# Nanobody substitutions against a Rhodobacterales peptidoglycan binding-like domain

The target is a peptidoglycan binding-like domain-containing protein from Rhodobacterales.

Target sequence: MTRLIAPFAALALLATAGCEETISDPPYLAVWSEPEIVRAEDPRAPPNARPGSCWGRDVTPAVLETVTEQIMVQPPEVLADGTVTSPGIFRTEQQQRIVKERRETWFETPCPHIWTEEFTASVQRALKVRGLFFGPVTGIHDARTRAAIRRYQKAGGLDSVILSLESARRLGLVAVEREE

Starting nanobody, numbered sequentially along the chain like the target: QVQLVESGGGSVQAGGSLRLSCVASGDIFSITVMGWFRQAPGKEREGVAALRLYSGKAYYADSVKGRFTVSLDNAKNTVYLQMNSLKPEDTALYYCAARVESYGYSDSYRRTKYWGQGTQVTVSA

Here is the predicted structure of the unmutated complex.
């Protein structure tokens, strides 16, 4: 058939695309391939996402701790009268233990291009009225604005600086969709 | 169709500081990530720092954490890399990069990475 024979081992490695969530890239590299907000058409978007919709991801990373434990390599030698003639042999090993599992939550969000100066100012005003945004209304999507968004959403269970579509609707910033 | 223009490279002694600048122009409204890579002679290009433009979150390679700071001036569409406490190991050609993502309602989703031509940083012992 083919004049080109691919190495068999390379093809086997590519066959596990769905299981390749190894997440081996460090964060400063992963940012280039893992968008913060995805469109519905992106394969990583939730299944059955509404066409043209955008989705943010809230990721709670796994919490690990390093534990040190001694592993008995050889038990102690003990005589019948309880006398210890040879102490046990131990070695110290360090292991990582998962304290909290990694968790991902997808939520719909206004698409990034909607963040005009006018929209941003509306977000700031809405959050300022609620005592969550501190400072002047600038229309700039800055750290102060992002922190205020997080404060608003955290009370509802979304610990994210990315404005959810639900929050945008609740704040009166986005029209509620009609089924007609 | 994003253009990236770096500046601010040069030679300094160990312990010195430099600030690199990268001005983005063209279809800049779809830029989602900006950041810096570097390549020393005979080595592979490596990531240094990145900034997500939507959230403002910054990321750093372990080798530069605490010494380098990436930041954005929205008004000038310029990303900066402030490099402090420079070491000879930081000697490299530094590249600005930008990730562009299309969110158009009529178009397929697309992701493109753009590169500058690089600016040389040389740190002498």
């Amino acid at each position: 058939m083919t004049r080109l024979i691919a190495p068999f081992a390379a093809l086997a490695l590519l066959a596990t695309a769905g299981c390749e969530e190894t997440i081996s890239d460090p964060p400063y590299l992963a940012v280039w391939s893992e968008p913060e907000i995805v469109r519905a058409e992106d394969p990583r978007a939730p299944p059955n996402a509404r066409p043209g919709s955008c989705w943010g991801r809230d990721v709670t990373p796994a919490v690990l701790e390093t534990v040190t434990e001694q592993i008995m390599v050889q038990p102690p030698e003990v005589l019948a009268d309880g006398t210890v003639t040879s102490p046990g042999i131990f070695r110290t090993e360090q292991q990582q233990r998962i304290v909290k599992e990694r968790r991902e939550t997808w939520f719909e969000t206004p698409c990034p291009h909607i963040w005009t100066e006018e929209f941003t100012a509306s977000v700031q005003r809405a959050l300022k009225v609620r005592g969550l945004f501190f400072g002047p209304v600038t229309g700039i999507h800055d750290a102060r604005t992002r922190a205020a968004i997080r404060r608003y959403q955290k009370a509802g269970g979304l610990d994210s600086v990315i404005l959810s579509l639900e929050s945008a609707r609740r704040l009166g910033l986005v029209a509620v969709e009609r089924e007609e | 169709q994003v253009q990236l223009v770096e500046s601010g490279g040069g030679s300094v002694q160990a312990g010195g500081s430099l600030r690199l600048s990268c001005v983005a122009s063209g279809d800049i409204f779809s830029i989602t990530v900006m950041g810096w890579f570097r390549q020393a002679p005979g080595k592979e290009r490596e990531g240094v720092a990145a900034l997500r433009l939507y959230s403002g979150k910054a990321y750093y390679a372990d080798s530069v954490k605490g010494r380098f700071t990436v930041s954005l001036d929205n008004a000038k569409n310029t990303v900066y890399l402030q490099m402090n406490s420079l070491k000879p190991e930081d000697t490299a050609l530094y590249y600005c990069a930008a990730r562009v993502e299309s969110y158009g309602y009529s178009d397929s989703y697309r992701r493109t990475k753009y590169w500058g031509q690089g600016t040389q940083v040389t740190v002498s012992a």

All structures here are computed, and every change in binding reflects a model's assessment of the interface rather than a measurement.

## 1. p.Ser102Leu

The CDR3 substitution p.Ser102Leu is predicted to be harmful relative to the starting design, our initial template. Ser102 has no steady contact with the target, yet with leucine the complex has no reliable pose. No lost contact explains this, though a bulky hydrophobic side chain may disturb the loop. The template is unchanged.

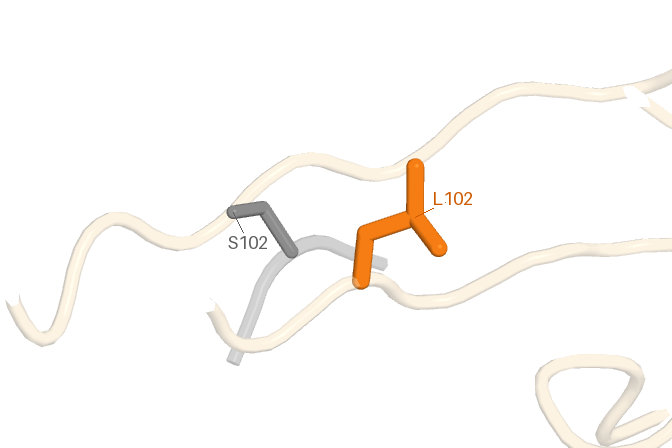
In p.Ser102Leu, the old side chain is gray and the new one orange, while target residues, blue in other close-ups, are too distant to be drawn. The close-ups each come from a single predicted structure, whose polar contacts are dashed; only those that persist from model to model count as bonds in the text.

## 2. p.Lys113Asp

With p.Lys113Asp in CDR3, predicted binding is much weaker. The template's lysine lies against target Trp32, whereas the variant cannot be placed with confidence. A long, positively charged side chain suits the face of an aromatic ring, and short, negative aspartate is probably a poor replacement. Lys113 stays.

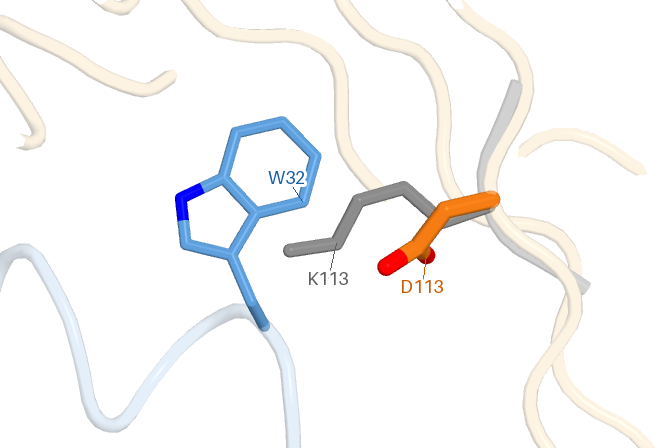
The p.Lys113Asp variant is overlaid on the template's pose beside target Trp32.

## 3. p.Glu101Leu

Another CDR3 substitution, p.Glu101Leu, is computed to be unfavorable. Glu101 only grazes target Pro35 and Ile37, while leucine packs against target Glu36, Val161 and Ile162 in a shifted pose.

Binder Phe29 and Thr32 gain packing, and binder Arg52 forms a salt bridge with target Glu34. However, Arg52 loses its hydrogen bond to the Glu34 backbone and its packing on Glu36, and binder Tyr54 leaves target Ile37. The new contacts apparently do not repay the disruption of CDR2, so Glu101 is retained.

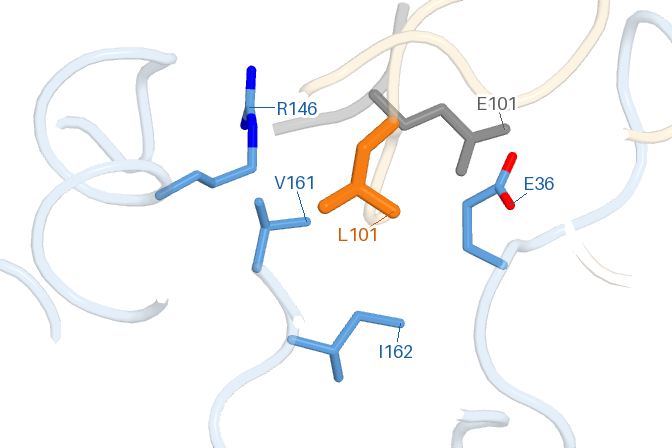
For p.Glu101Leu, the old binder is overlaid on the new pose, with target Glu36, Arg146, Val161 and Ile162.

## 4. p.Leu53His

In CDR2, p.Leu53His is predicted to be harmless, ranking about level with the template. Leucine brushes target Arg146, whereas histidine packs on target His141 and hydrogen-bonds to Arg146 through its backbone.

Contacts also change along the target's helix. Binder Trp36, Phe37 and Ala49 engage target Tyr28, while binder Tyr59 releases Pro27 and Tyr28, and binder Val33 releases target Val31. Gains and losses seem to cancel, and the template keeps Leu53.

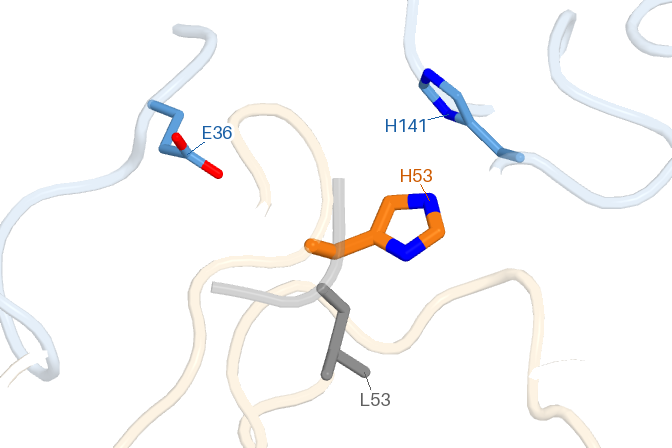
The p.Leu53His substitution is shown with target Glu36 and His141.

## 5. p.Ser55Gly

The CDR2 variant p.Ser55Gly is expected to be a weaker binder. Ser55 hydrogen-bonds to target Glu36 through its side chain, and to Glu36 and Arg146 through its backbone. Glycine yields no dependable pose. It removes the hydroxyl and adds flexibility, either of which could undermine this polar network. Serine remains.

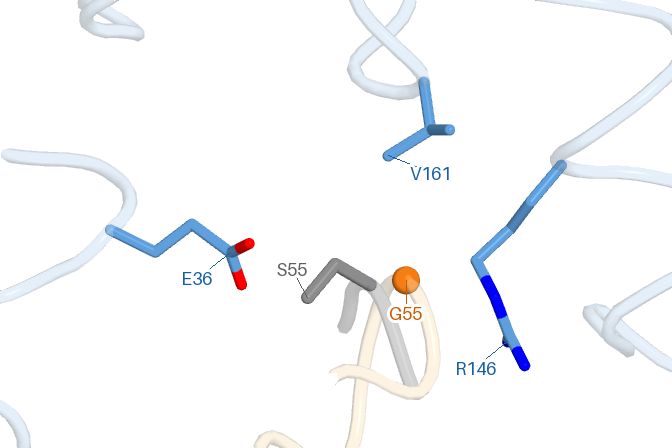
The p.Ser55Gly variant is laid over the template's pose near target Glu36, Arg146 and Val161.

## 6. p.Val33Ile

The conservative CDR1 substitution p.Val33Ile ranks lower than the template. Valine nestles against target Val31 and Trp32, but with isoleucine the placement of the binder becomes uncertain. Both residues are hydrophobic and branched, which suggests a fit too snug for an extra carbon. Val33 is kept.

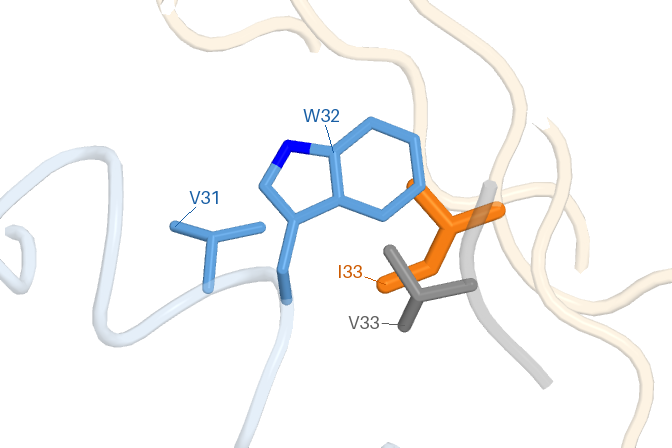
Target Val31 and Trp32 are drawn beside p.Val33Ile.

## 7. p.Arg52Tyr

In CDR2, p.Arg52Tyr is predicted to be helpful. Arginine packs on target Val31 and Glu36 and hydrogen-bonds to the backbone of Glu34. Tyrosine preserves these interactions and adds packing on Glu34 and Pro35. Its flat ring probably covers this target loop better, while its hydroxyl can still serve as a hydrogen-bond donor. The variant becomes the template.

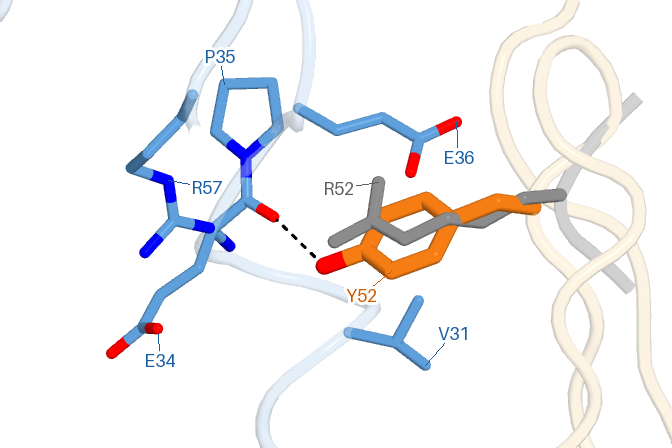
The p.Arg52Tyr substitution is shown among target Val31, Glu34, Pro35, Glu36 and Arg57.

## 8. p.Tyr52Phe

At the same position, p.Tyr52Phe is computed to be strongly unfavorable. Tyrosine's packing along the target loop and its bond to the Glu34 backbone give way to a complex with no trustworthy pose. Only the hydroxyl has been removed, so the ring alone appears insufficient and the hydrogen bond probably helps position CDR2. Tyr52 stays.

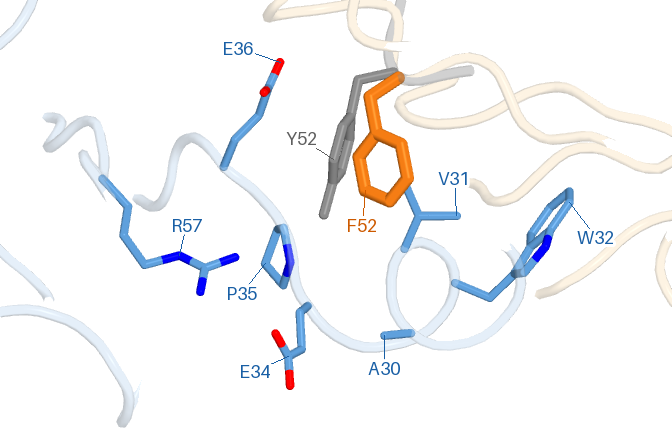
The p.Tyr52Phe variant is superimposed on the template's pose, with target residues including Val31, Glu34, Pro35 and Glu36.

## 9. p.Ala98Gly

Predicted binding is far weaker with p.Ala98Gly, near the start of CDR3. Alanine makes only marginal contact with target Trp32, yet the glycine variant has no well-defined pose. So slight a contact hardly explains the loss. Glycine may instead loosen the backbone between binder Ala97 and Arg99, which both pack on Trp32. The template retains alanine.

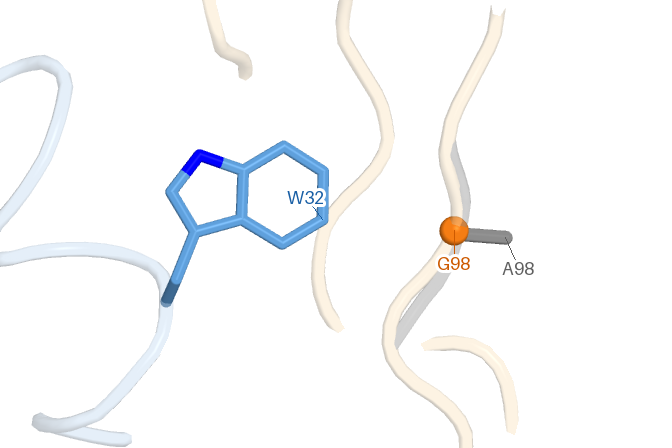
The p.Ala98Gly variant is placed on the template's pose next to target Trp32.

## 10. p.Tyr54Phe

The CDR2 variant p.Tyr54Phe is expected to be a stronger binder. Tyrosine packs among target Ile37, Trp115, His141 and Ile162 and hydrogen-bonds to Trp115. Phenylalanine keeps the packing and gives up the bond.

In this largely hydrophobic pocket, the bond may not repay the cost of stripping water from a hydroxyl. The same chemical change thus has opposite predicted effects at positions 52 and 54. Phe54 joins Tyr52 in the template.

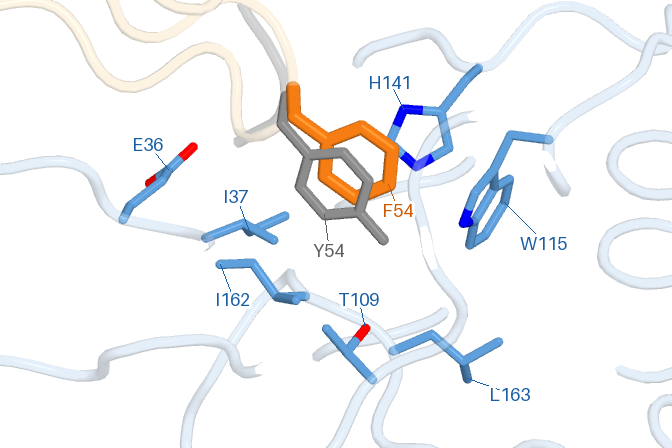
The p.Tyr54Phe substitution is shown among target residues including Ile37, Trp115, His141 and Ile162.

## 11. p.Tyr52Leu

Back at position 52, p.Tyr52Leu ranks far lower than the template. Leucine still packs on target Val31 and Glu36, but loses tyrosine's contact with Pro35 and its bond to the Glu34 backbone.

The contacts around target Tyr28 also rearrange as in step 4, where the overall effect was neutral. That points toward the local losses as the cause. Arginine and tyrosine can donate a side-chain hydrogen bond here, whereas phenylalanine and leucine cannot. Tyr52 is retained.

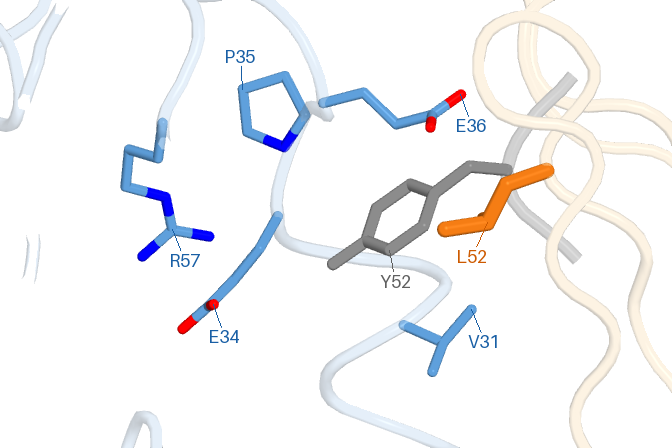
Target Val31, Glu34, Pro35, Glu36 and Arg57 surround p.Tyr52Leu.

## 12. p.Ser55Thr

The CDR2 substitution p.Ser55Thr is predicted to be harmful. Like serine, threonine hydrogen-bonds to target Glu36 and, through its backbone, to Arg146. It adds packing on target Glu36, Val161 and Ile162, but binder Phe54 loses its contact with Ile162. The extra methyl group may crowd the neighboring ring, so a hydroxyl alone does not seem enough. Ser55 stays.

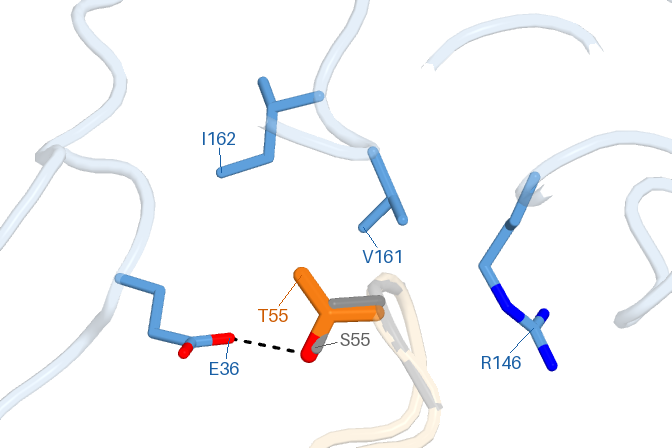
The p.Ser55Thr substitution is drawn with target Glu36, Arg146, Val161 and Ile162.

## 13. p.Ser55Glu

With p.Ser55Glu, the variant is expected to be a much weaker binder. Serine's bonds to target Glu36 and Arg146 are replaced by an uncertain pose. Glutamate is larger and would bring a negative charge close to Glu36. Together with glycine and threonine, it suggests that this site needs both serine's small size and its hydroxyl. The template is unchanged.

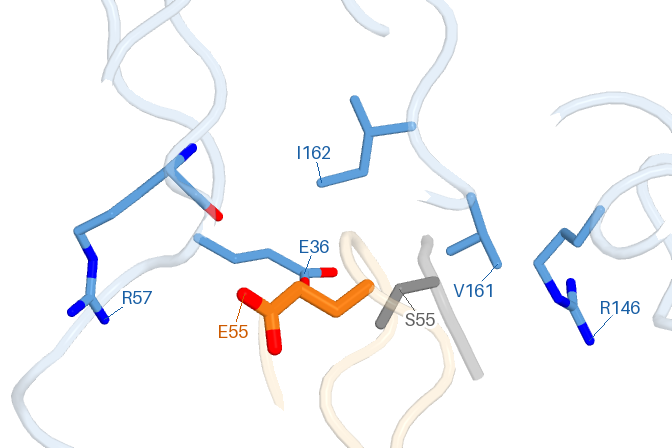
The p.Ser55Glu variant is overlaid on the template's pose near target Glu36, Arg57, Arg146, Val161 and Ile162.

## 14. p.Tyr103Glu

The CDR3 substitution p.Tyr103Glu is computed to be favorable. In the template, tyrosine packs on target Arg39 and Glu41 and hydrogen-bonds to the Arg39 backbone. Glutamate has no persistent contact with the target.

The contacts therefore do not explain the gain. One possibility is that a water-facing residue frees CDR3 from a peripheral interaction that strains the main interface. Glu103 is carried forward with Tyr52 and Phe54.

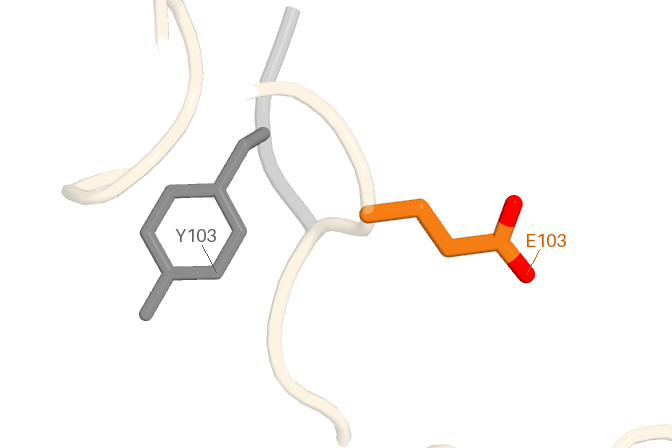
For p.Tyr103Glu, the old binder is overlaid on the new pose, with no target residue near enough to draw.

## 15. p.Tyr59Ile

In CDR2, p.Tyr59Ile is predicted to be very harmful. Tyrosine rests on target Pro27 and Tyr28, while isoleucine contacts Tyr28 and Val31 and leaves the proline. Farther away, binder Tyr52 loses a hydrogen bond it makes to target Arg57 in this template, and binder Phe54 loses target Ile162. A broad ring on the helix may help seat the rest of CDR2. Tyr59 remains.

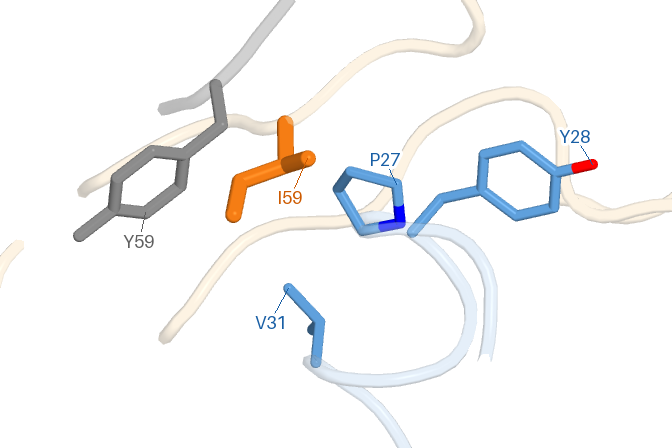
The p.Tyr59Ile substitution is shown against target Pro27, Tyr28 and Val31.

## 16. p.Ala98Glu

The CDR3 variant p.Ala98Glu ranks much lower. Glutamate, like alanine, only skims target Trp32, but the pose moves. Binder Phe29 reaches target Trp115, binder Gly47 bonds to target Tyr28, and binder Tyr52 bonds to the Val31 backbone. Meanwhile, Tyr52 loses target Arg57, binder Val33 loses Val31, and binder Tyr59 loses Pro27.

With both a smaller and a larger residue faring badly, Ala98 probably supports the shape of CDR3. It stays in the template.

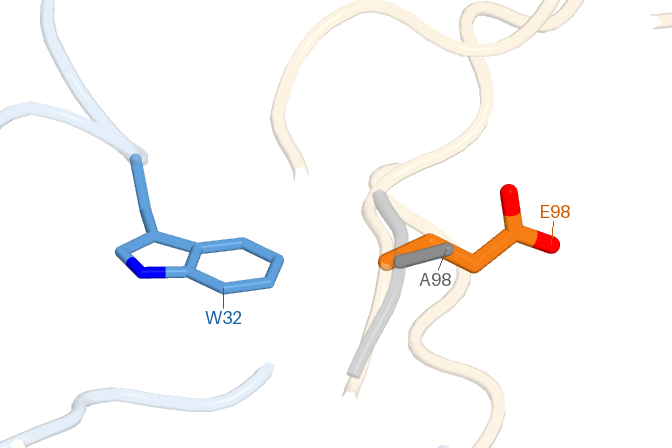
For p.Ala98Glu, the old binder is laid over the new pose beside target Trp32.

## 17. p.Tyr109Gly

The CDR3 substitution p.Tyr109Gly leaves predicted binding much weaker. Neither tyrosine in this template nor glycine contacts the target steadily. Elsewhere, binder Tyr52 gains packing on target Glu34, and binder Tyr59 on target Val31. These changes do not account for the drop, which may come from losing a ring that stabilizes CDR3. Tyr109 is kept.

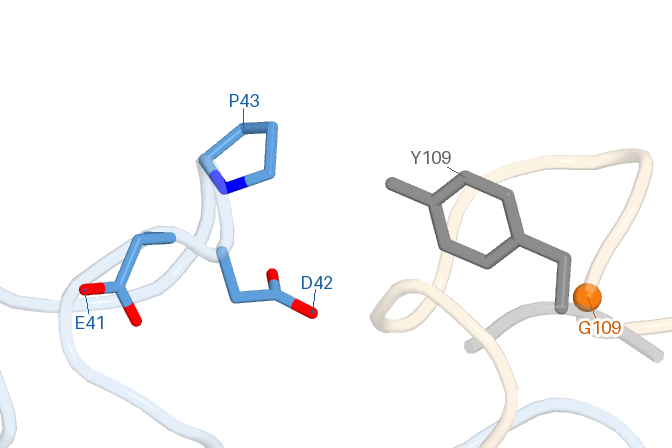
The p.Tyr109Gly substitution is shown with target Glu41, Asp42 and Pro43.

## The resulting design

The best design is the template from step 14, p.Arg52Tyr/p.Tyr54Phe/p.Tyr103Glu. Its predicted binding is far stronger than that of the starting nanobody, and its interface is modelled with confidence.

Final sequence: QVQLVESGGGSVQAGGSLRLSCVASGDIFSITVMGWFRQAPGKEREGVAALYLFSGKAYYADSVKGRFTVSLDNAKNTVYLQMNSLKPEDTALYYCAARVESEGYSDSYRRTKYWGQGTQVTVSA

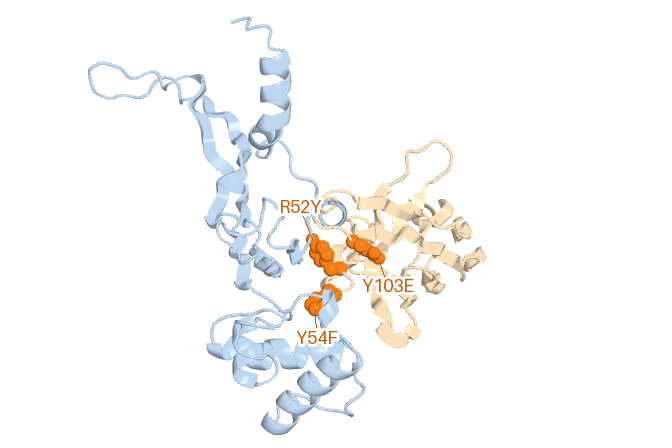
The whole final complex shows the target in pale blue and the binder in pale orange, with side chains that differ from the start as orange spheres.

## What this target wants from a binder

The predictions favor a close hydrophobic fit around the target helix running from Pro27 to Trp32. Binder Val33, Phe37, Ala50, Ala97 and Arg99 enclose target Trp32, and Arg99 also bonds to its backbone. Binder Tyr59 and Ala61 cover target Tyr28. Of these positions only 33 and 59 were varied, and they favor compact valine and aromatic tyrosine, respectively, over isoleucine.

In CDR2, the predictions favor a ring with a hydrogen-bond donor at position 52, where tyrosine reaches the target's Glu34 backbone and Arg57. Position 54 does better with a nonpolar ring in the pocket of target Ile37, Trp115, His141 and Ile162. Position 55 suits small, polar serine beside target Glu36 and Arg146.

In CDR3, the predictions favor glutamate over tyrosine at 103, and keeping Ala98, Glu101, Ser102, Tyr109 and Lys113, even though most make little direct contact. They argue against glycine at 55, 98 or 109, acidic residues at 55, 98 or 113, and leucine at 101 or 102. Added contacts do not by themselves improve predicted binding, particularly when they displace those of the CDR2 residues at 52 and 54.